Shaping a nanobody against a BON domain

A leucine on a helix gave this site its hydrophobic centre, in a patch otherwise rich in polar and charged side chains. The target was a BON domain-containing protein from Ciceribacter, possibly just one domain of it, and the binder was a nanobody. All structures and outcomes here were predicted by a model, and none was measured in a lab.

Target sequence: MPAERNAGTRSGDSREKTRDDALIADQVAAQLEQNPFLDPRSVSVSVEHRRVVLAGVVDTPEASLRAERDALSIEGVYACENRLEVGASESGRLRDG

Starting nanobody: EVQLVESGGGLVQPGGSLRLSCAASGFTISDYSMSWVRQAPGKGLEWVSYISDEEGTTNYADSVKGRFTISRDNSKNTLYLQMNSLRAEDTASYYCARYDKDYRYMDVWGQGTLVTVSS

A model of the two together, with the target as the first chain:
């Protein structure tokens, strides 16, 4: 992990691991609120085991990439799964899938 | 201006080795914690390796531990990632990033260098 913060902590304590994920979620959300390339209300953040999942809709591919970087930039995040969709009205999502 | 520039990517066979470089300018590399991060085609960002600003303590993602080594050469102001025993799943764009000292947040990213592991 980017920080060796879990060395010597109470390993195996599921409550402490859950607290770390909640802190990460708050930090990612705060970072997204400062991001000028996207509307943070259109992005949802969930975190499990220091893995961030981003979902929702953004206007541009650049906004999607920047949101991903915001999440990974938080110390202690292992990975970001990007489920953001770019401009859903532009995507041809009118197909029967 | 503060800048990170990665190099050393390319095409390599499975089981091969490659060394990535990240040249820093505008700041002294030993003053900052840094990481390598990668993104496989069509996938999300994944943290790979970390080196601390203080003792040079290193850490690695489980997926690369024992195969990759992060290091830096302070005289060249350059961060390195030695990648051995490469696998197809290591195919990705690799970025180096610097952490801000106060907020523990990656504030400078390189543009990335592509590594393709393919037979």
């Amino acid at each position: 992990m980017p920080a060796e913060r879990n060395a010597g902590t109470r390993s195996g304590d599921s409550r402490e691991k859950t607290r770390d994920d909640a802190l990460i979620a708050d930090q990612v959300a705060a970072q997204l609120e400062q991001n000028p390339f996207l509307d943070p209300r259109s992005v949802s953040v969930s975190v499990e085991h220091r893995r961030v999942v981003l979902a929702g809709v953004v206007d541009t591919p650049e906004a999607s990439l920047r949101a991903e970087r915001d999440a990974l930039s938080i110390e202690g995040v292992y990975a970001c799964e990007n489920r953001l969709e770019v401009g859903a009205s532009e995507s041809g999502r009118l197909r029967d899938g | 201006e503060v800048q990170l520039v990665e190099s050393g990517g390319g095409l390599v066979q499975p089981g091969g080795s490659l060394r990535l470089s990240c040249a820093a300018s505008g700041f002294t590399i030993s003053d900052y914690s840094m990481s390598w991060v990668r993104q496989a085609p069509g996938k999300g960002l994944e943290w790979v390796s970390y080196i601390s600003d203080e003792e040079g303590t290193t850490n690695y993602a489980d997926s690369v531990k024992g195969r990759f080594t992060i290091s830096r050469d302070n005289s060249k102001n350059t961060l390195y990632l030695q990648m051995n025993s490469l696998r197809a799943e290591d195919t990705a764009s690799y970025y180096c990033a610097r952490y801000d000292k106060d907020y523990r947040y990656m504030d400078v990213w390189g543009q990335g260098t592509l590594v393709t592991v393919s037979s």

Residues are numbered sequentially along each chain, without an antibody numbering scheme. At the start, the nanobody's framework met the target helix: Val37 lay against Leu72, Gln39 hydrogen-bonded to Glu68, Trp109 rested on Arg69, and Leu45 touched all three. The backbones of Leu45 and Trp47 bonded to those of the target's Cys80 and Tyr78, while the nanobody's CDR3 loop covered target residues 72 to 75. Every mutation was in the nanobody, and each variant was compared with the template, the best design so far.

The first variant changed tyrosine 99 to glycine and arginine 104 to glutamine, both in CDR3. Tyr99 had grazed the target's Ser73, while Arg104 had held the target's Glu75 through packing, a salt bridge and a backbone hydrogen bond. By the model, the variant was less likely to bind. The pose shifted, Gly99 had no lasting contact, and Gln104 only brushed the target. Losing the charge pair probably contributed.

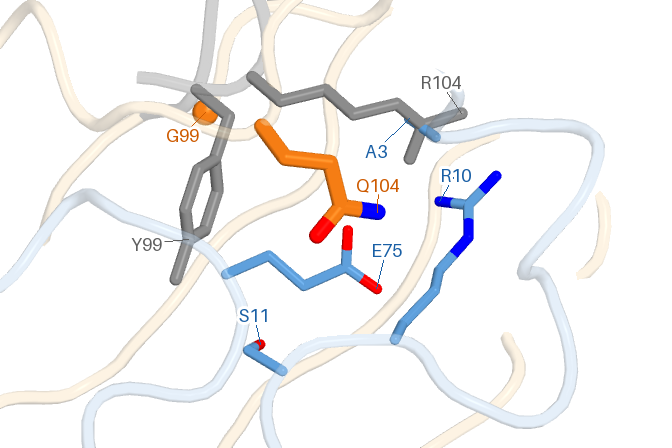
Arginine 104 to glutamine and tyrosine 99 to glycine near target Ala3, Arg10, Ser11 and Glu75, with old side chains gray, new ones orange and the target blue. Each close-up shows one of several predicted models, with close polar atoms joined by dashes; some don't hold up in repeat predictions, and the text doesn't count them.

Next came serine 35 to aspartate in CDR1 and asparagine 59 to tyrosine in CDR2. Neither original residue had touched the target steadily. The model rated binding much less likely and could not place the nanobody reliably. The contacts offered no explanation.

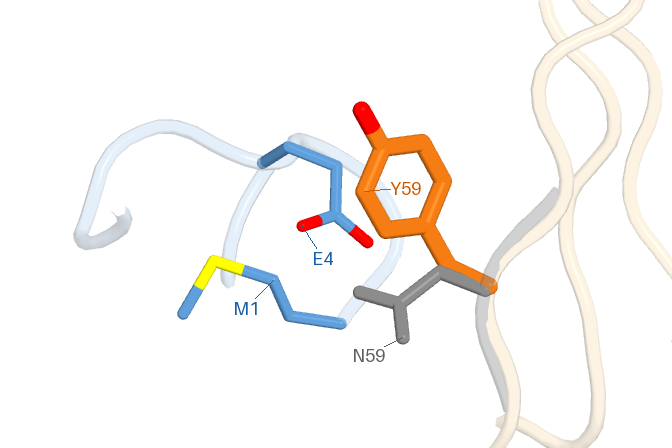
Asparagine 59 to tyrosine, with target Met1 and Glu4.

Threonine 58 to histidine, at a CDR2 position without stable contact, was paired with tyrosine 99 to isoleucine, at the edge of the target's Ser73. Predicted binding became far less likely. No dependable pose emerged, and either mutation could have been responsible.

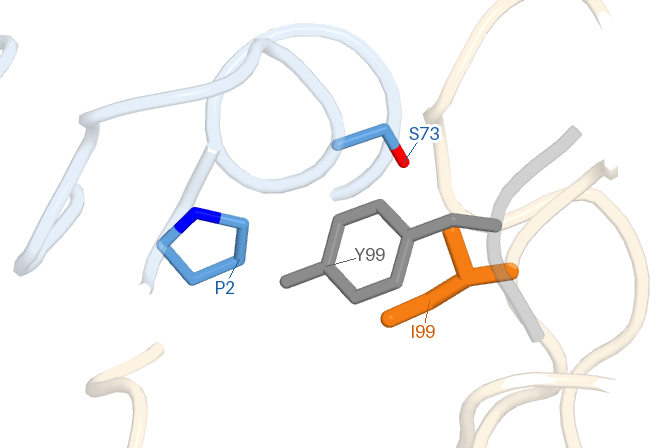
Tyrosine 99 to isoleucine, with target Pro2 and Ser73.

Another variant combined threonine 57 to serine in CDR2 with methionine 106 to alanine in CDR3. Thr57 had no regular contact, whereas Met106 had lain against the target's Leu72 and Ser73 and bonded to the Ser73 backbone. This one was less likely to bind, according to the model. Ala106 kept the Ser73 contacts but lost Leu72, which the nanobody's Trp109 picked up in a shifted pose. Ser57 stayed out of contact, so the shorter side chain at 106 was the likelier cause.

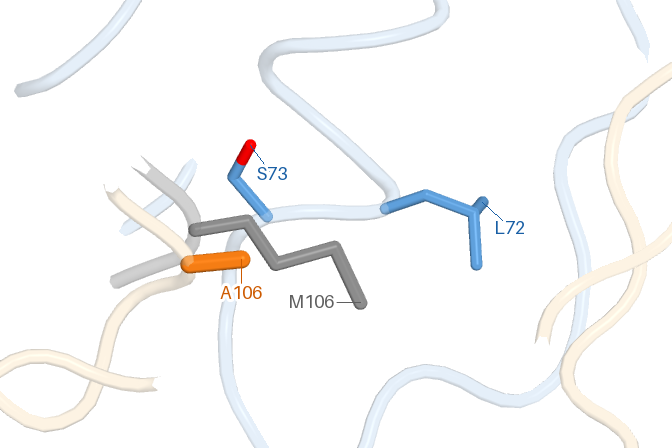
Methionine 106 to alanine, with target Leu72 and Ser73.

Tyrosine 99 to arginine and arginine 104 to glutamate altered the light touch on the target's Ser73 and the salt bridge to Glu75. The modelled chance of binding fell. Arg99 only skimmed Ser73 and Glu75, while Glu104 set a negative charge beside Glu75, presumably turning attraction into repulsion.

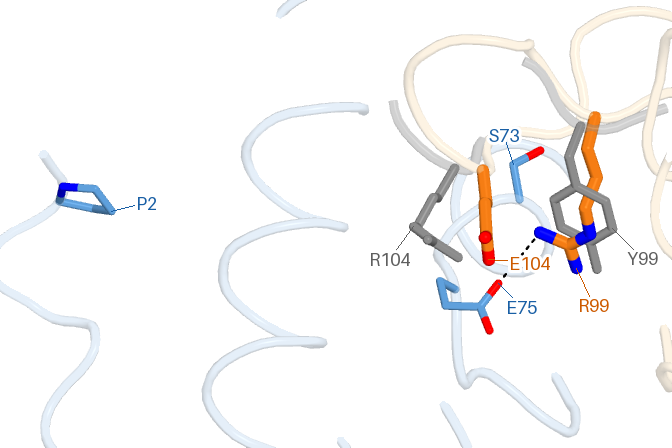
Arginine 104 to glutamate and tyrosine 99 to arginine, with target Pro2, Ser73 and Glu75.

Tyrosine 99 to leucine was then tried with tyrosine 105 to phenylalanine. Tyr99 had little contact, but Tyr105 in CDR3 had spread across the target's Gln31, Ser73 and Ile74. The model judged the pair much less likely to bind and found no convincing pose. Both mutations removed a hydroxyl, though nothing showed whether that mattered.

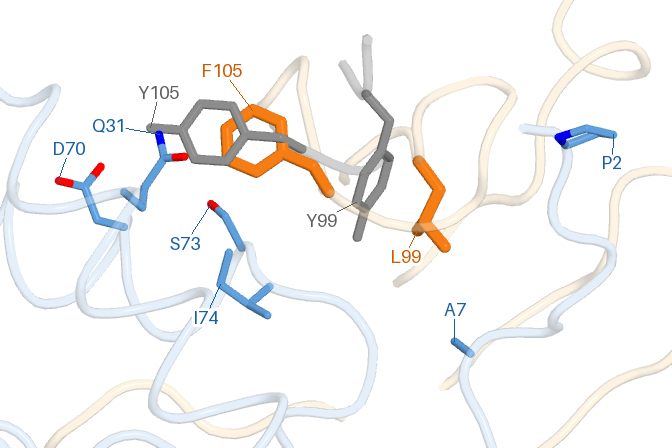
Tyrosine 105 to phenylalanine and tyrosine 99 to leucine, with target Gln31, Ser73 and Ile74.

Serine 35 to glycine accompanied tyrosine 99 to arginine, replacing one residue without steady contact and one that just reached the target's Ser73. Binding was far less likely in the prediction, and the pose was uncertain. Glycine can loosen a fold, but no contact supported that explanation.

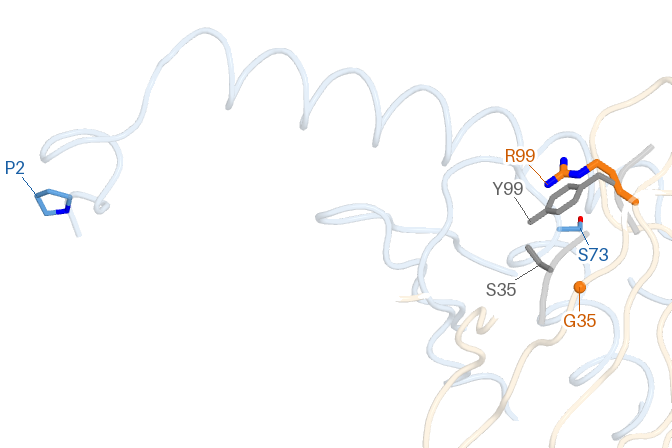
Tyrosine 99 to arginine and serine 35 to glycine, with target Pro2 and Ser73.

The following variant took tyrosine 99 to phenylalanine and tyrosine 105 to serine, changing the residue bordering the target's Ser73 and the ring over Gln31, Ser73 and Ile74. By the model, it was much less likely to bind. Without a trustworthy pose, the two effects could not be separated.

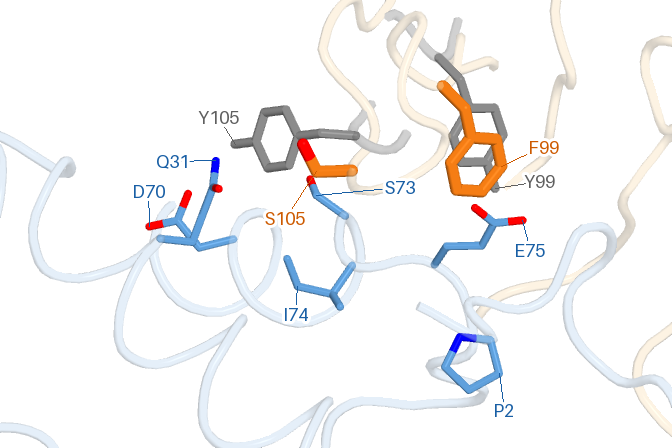
Tyrosine 105 to serine and tyrosine 99 to phenylalanine, with target Gln31, Ser73 and Ile74.

Tyrosine 105 to alanine and methionine 106 to leucine changed neighbours that together had covered the target's Gln31, Leu72, Ser73 and Ile74. The predicted likelihood of binding dropped steeply. In a shifted pose, Ala105 touched only Ser73, and Leu106 met Ser73 and the target's Met1 but missed Leu72. Branched leucine may have been unable to follow the path of the more flexible methionine.

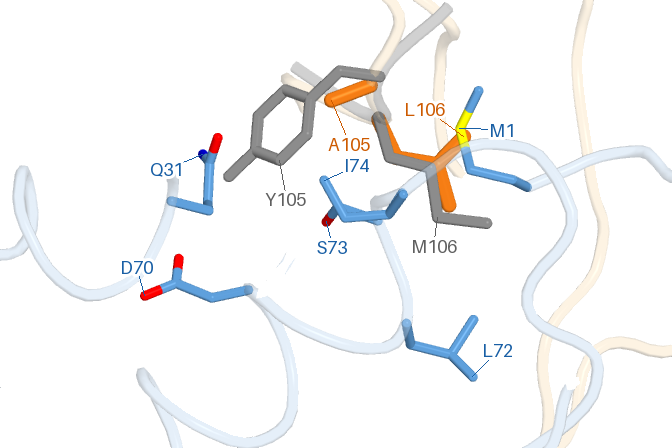
Methionine 106 to leucine and tyrosine 105 to alanine, with target Met1, Gln31, Leu72 and Ser73.

Asparagine 59 to histidine, at a position lacking firm contact, came with methionine 106 to asparagine, over the target's Leu72 and Ser73. The model made binding much less likely and settled on no pose. A short polar amide was plausibly a poor partner for leucine, although His59 could also have contributed.

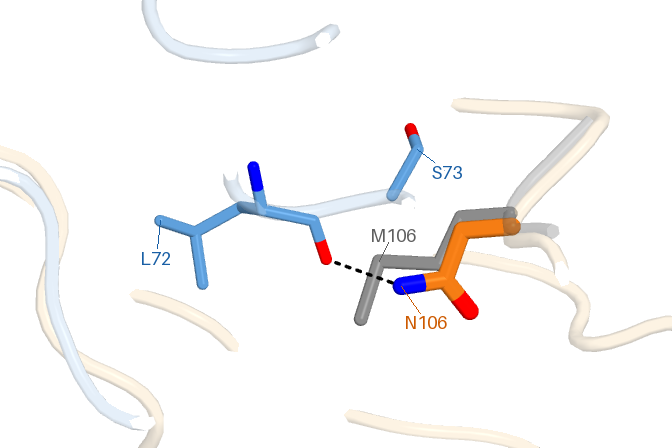
Methionine 106 to asparagine, with target Leu72 and Ser73.

Tyrosine 99 to phenylalanine returned, now with tyrosine 105 to glycine, at the margin of the target's Ser73 and on the Gln31 and Ile74 patch respectively. This variant was far less likely to bind, by the model, and had no reliable placement. Glycine might have made the loop too mobile, but Phe99 was also a suspect.

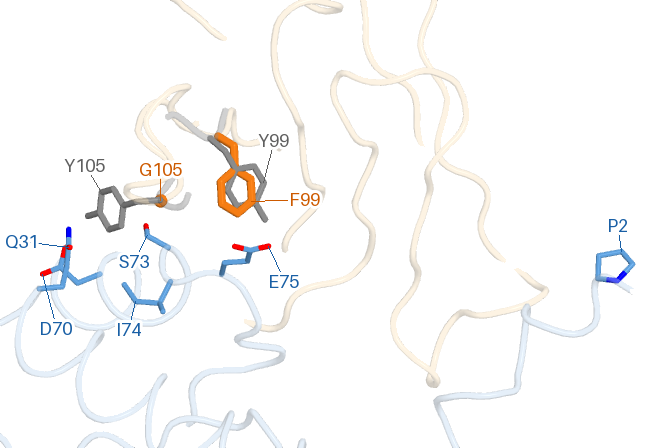
Tyrosine 105 to glycine and tyrosine 99 to phenylalanine, with target Gln31, Ser73 and Ile74.

Tyrosine 105 to isoleucine and methionine 106 to tyrosine reshaped the loop's cover over the target's Gln31 and Leu72 to Ile74. Binding again came out much less likely in the model, with no credible pose. A rigid ring at 106 may have fitted badly where a slender chain had lain.

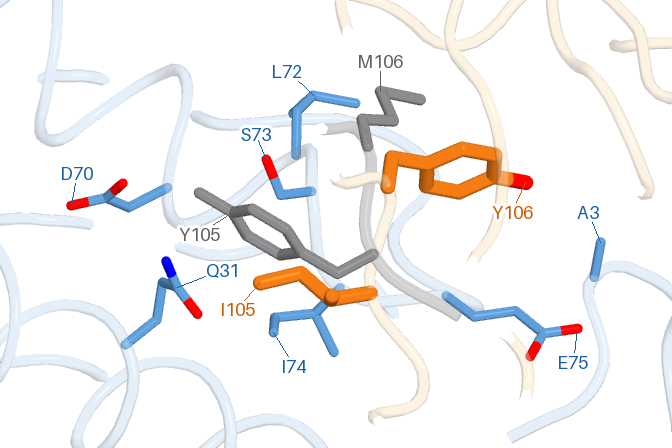
Methionine 106 to tyrosine and tyrosine 105 to isoleucine, with target Gln31, Leu72, Ser73 and Ile74.

Arginine 104 to proline and methionine 106 to glycine replaced the partners of the target's Glu75 and Leu72. The model found this variant far less likely to bind. Both positions kept their backbone bonds, to Glu75 and Ser73, but the salt bridge and their side-chain packing disappeared, and the nanobody's Tyr105 lost Ile74. Backbone bonds apparently could not make up for the missing side chains.

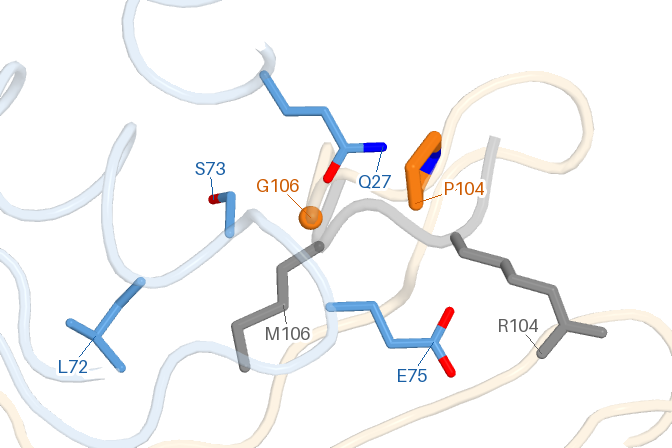
Arginine 104 to proline and methionine 106 to glycine, with target Leu72, Ser73 and Glu75.

Tyrosine 103 to lysine was combined with tyrosine 105 to serine. Tyr103 in CDR3 had made no steady contact, while Tyr105 had covered the target's Gln31, Ser73 and Ile74. By the model, the variant was more likely to bind, and it became the template. Lys103 remained out of contact and Ser105 touched only Ser73, so the contacts did not explain the gain. The ring at 105 was evidently dispensable here, and since Ser105 had fared badly alongside Phe99, the accompanying mutation mattered.

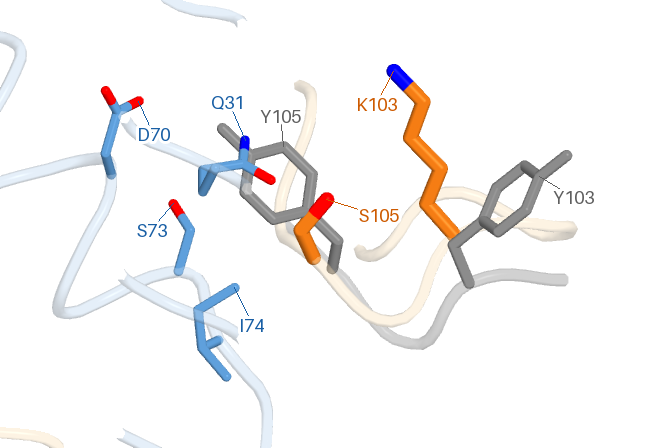
Tyrosine 105 to serine and tyrosine 103 to lysine, with target Gln31, Asp70, Ser73 and Ile74.

On this template, arginine 104 to phenylalanine and serine 105 to aspartate changed the residues holding the target's Glu75 and Ser73. The predicted chance of binding fell sharply, and no firm pose remained. Removing a positive charge and adding a negative one near Glu75 probably worked against the interface.

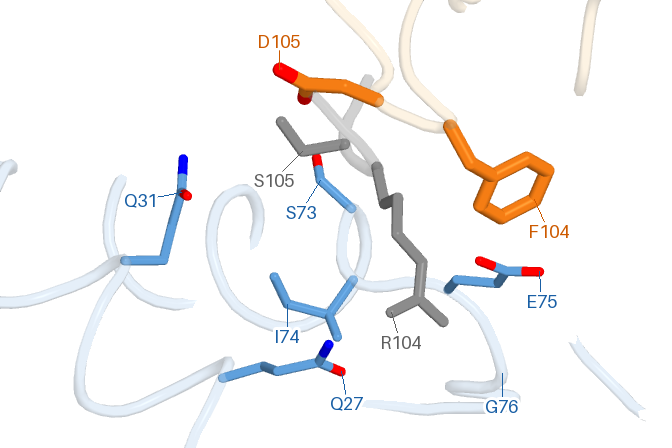
Arginine 104 to phenylalanine and serine 105 to aspartate, with target Gln31, Ser73 and Glu75.

Serine 35 to aspartate and tyrosine 99 to arginine were then made on the template carrying Lys103 and Ser105. Ser35 had no stable contact, and Tyr99 had only grazed the target's Ser73. The model rated this variant more likely to bind, and both mutations were kept. The pose shifted, Arg99 hydrogen-bonded to the Ser73 backbone, and Arg104 lost its backbone bond to Glu75 while keeping the salt bridge. Asp35 had no steady target contact, but might have helped position Arg99 through its opposite charge. Each had appeared in unfavorable variants, so any benefit seemed to depend on the pairing or the altered loop.

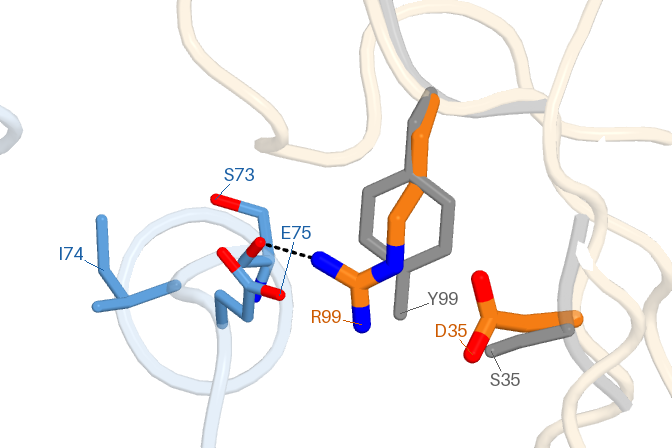
Tyrosine 99 to arginine and serine 35 to aspartate, with target Ser73, Ile74 and Glu75.

That design, carrying Asp35, Arg99, Lys103 and Ser105, was the best overall. It had a confidently predicted interface and was, by the model, far more likely to bind than the starting nanobody.

Final nanobody: EVQLVESGGGLVQPGGSLRLSCAASGFTISDYSMDWVRQAPGKGLEWVSYISDEEGTTNYADSVKGRFTISRDNSKNTLYLQMNSLRAEDTASYYCARRDKDKRSMDVWGQGTLVTVSS

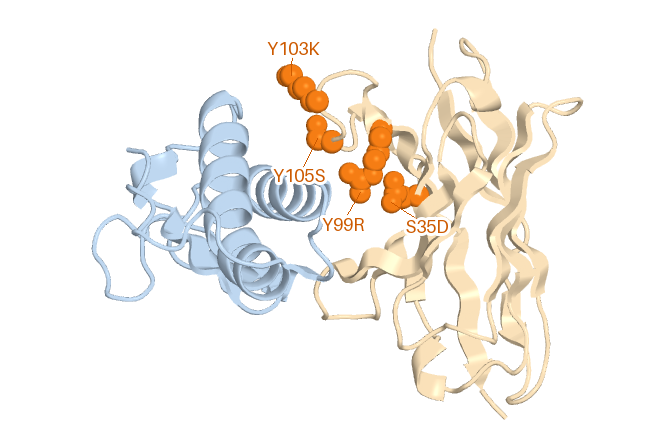
The whole final complex, with the target pale blue, the nanobody pale orange and the changed side chains as orange spheres.

The predictions favored a long positive side chain at nanobody position 104, facing the target's Glu75, and a flexible hydrophobic methionine at 106, against Leu72 and Ser73. Every variant that replaced either did worse, though always with a second mutation present. Beneath the loop, the modelled interface rested on hydrophobic Val37, Leu45 and Trp109 around Leu72, polar Gln39 at Glu68, and backbone bonds from Leu45 and Trp47 to Cys80 and Tyr78. These framework positions were never varied.

Near Ser73, the model favored a small serine at 105 together with Lys103, and a hydrogen-bonding arginine at 99 together with Asp35. It disfavored variants that put negative charge near Glu75, small, polar, branched or aromatic residues at 106, or glycine or purely hydrophobic residues at 99.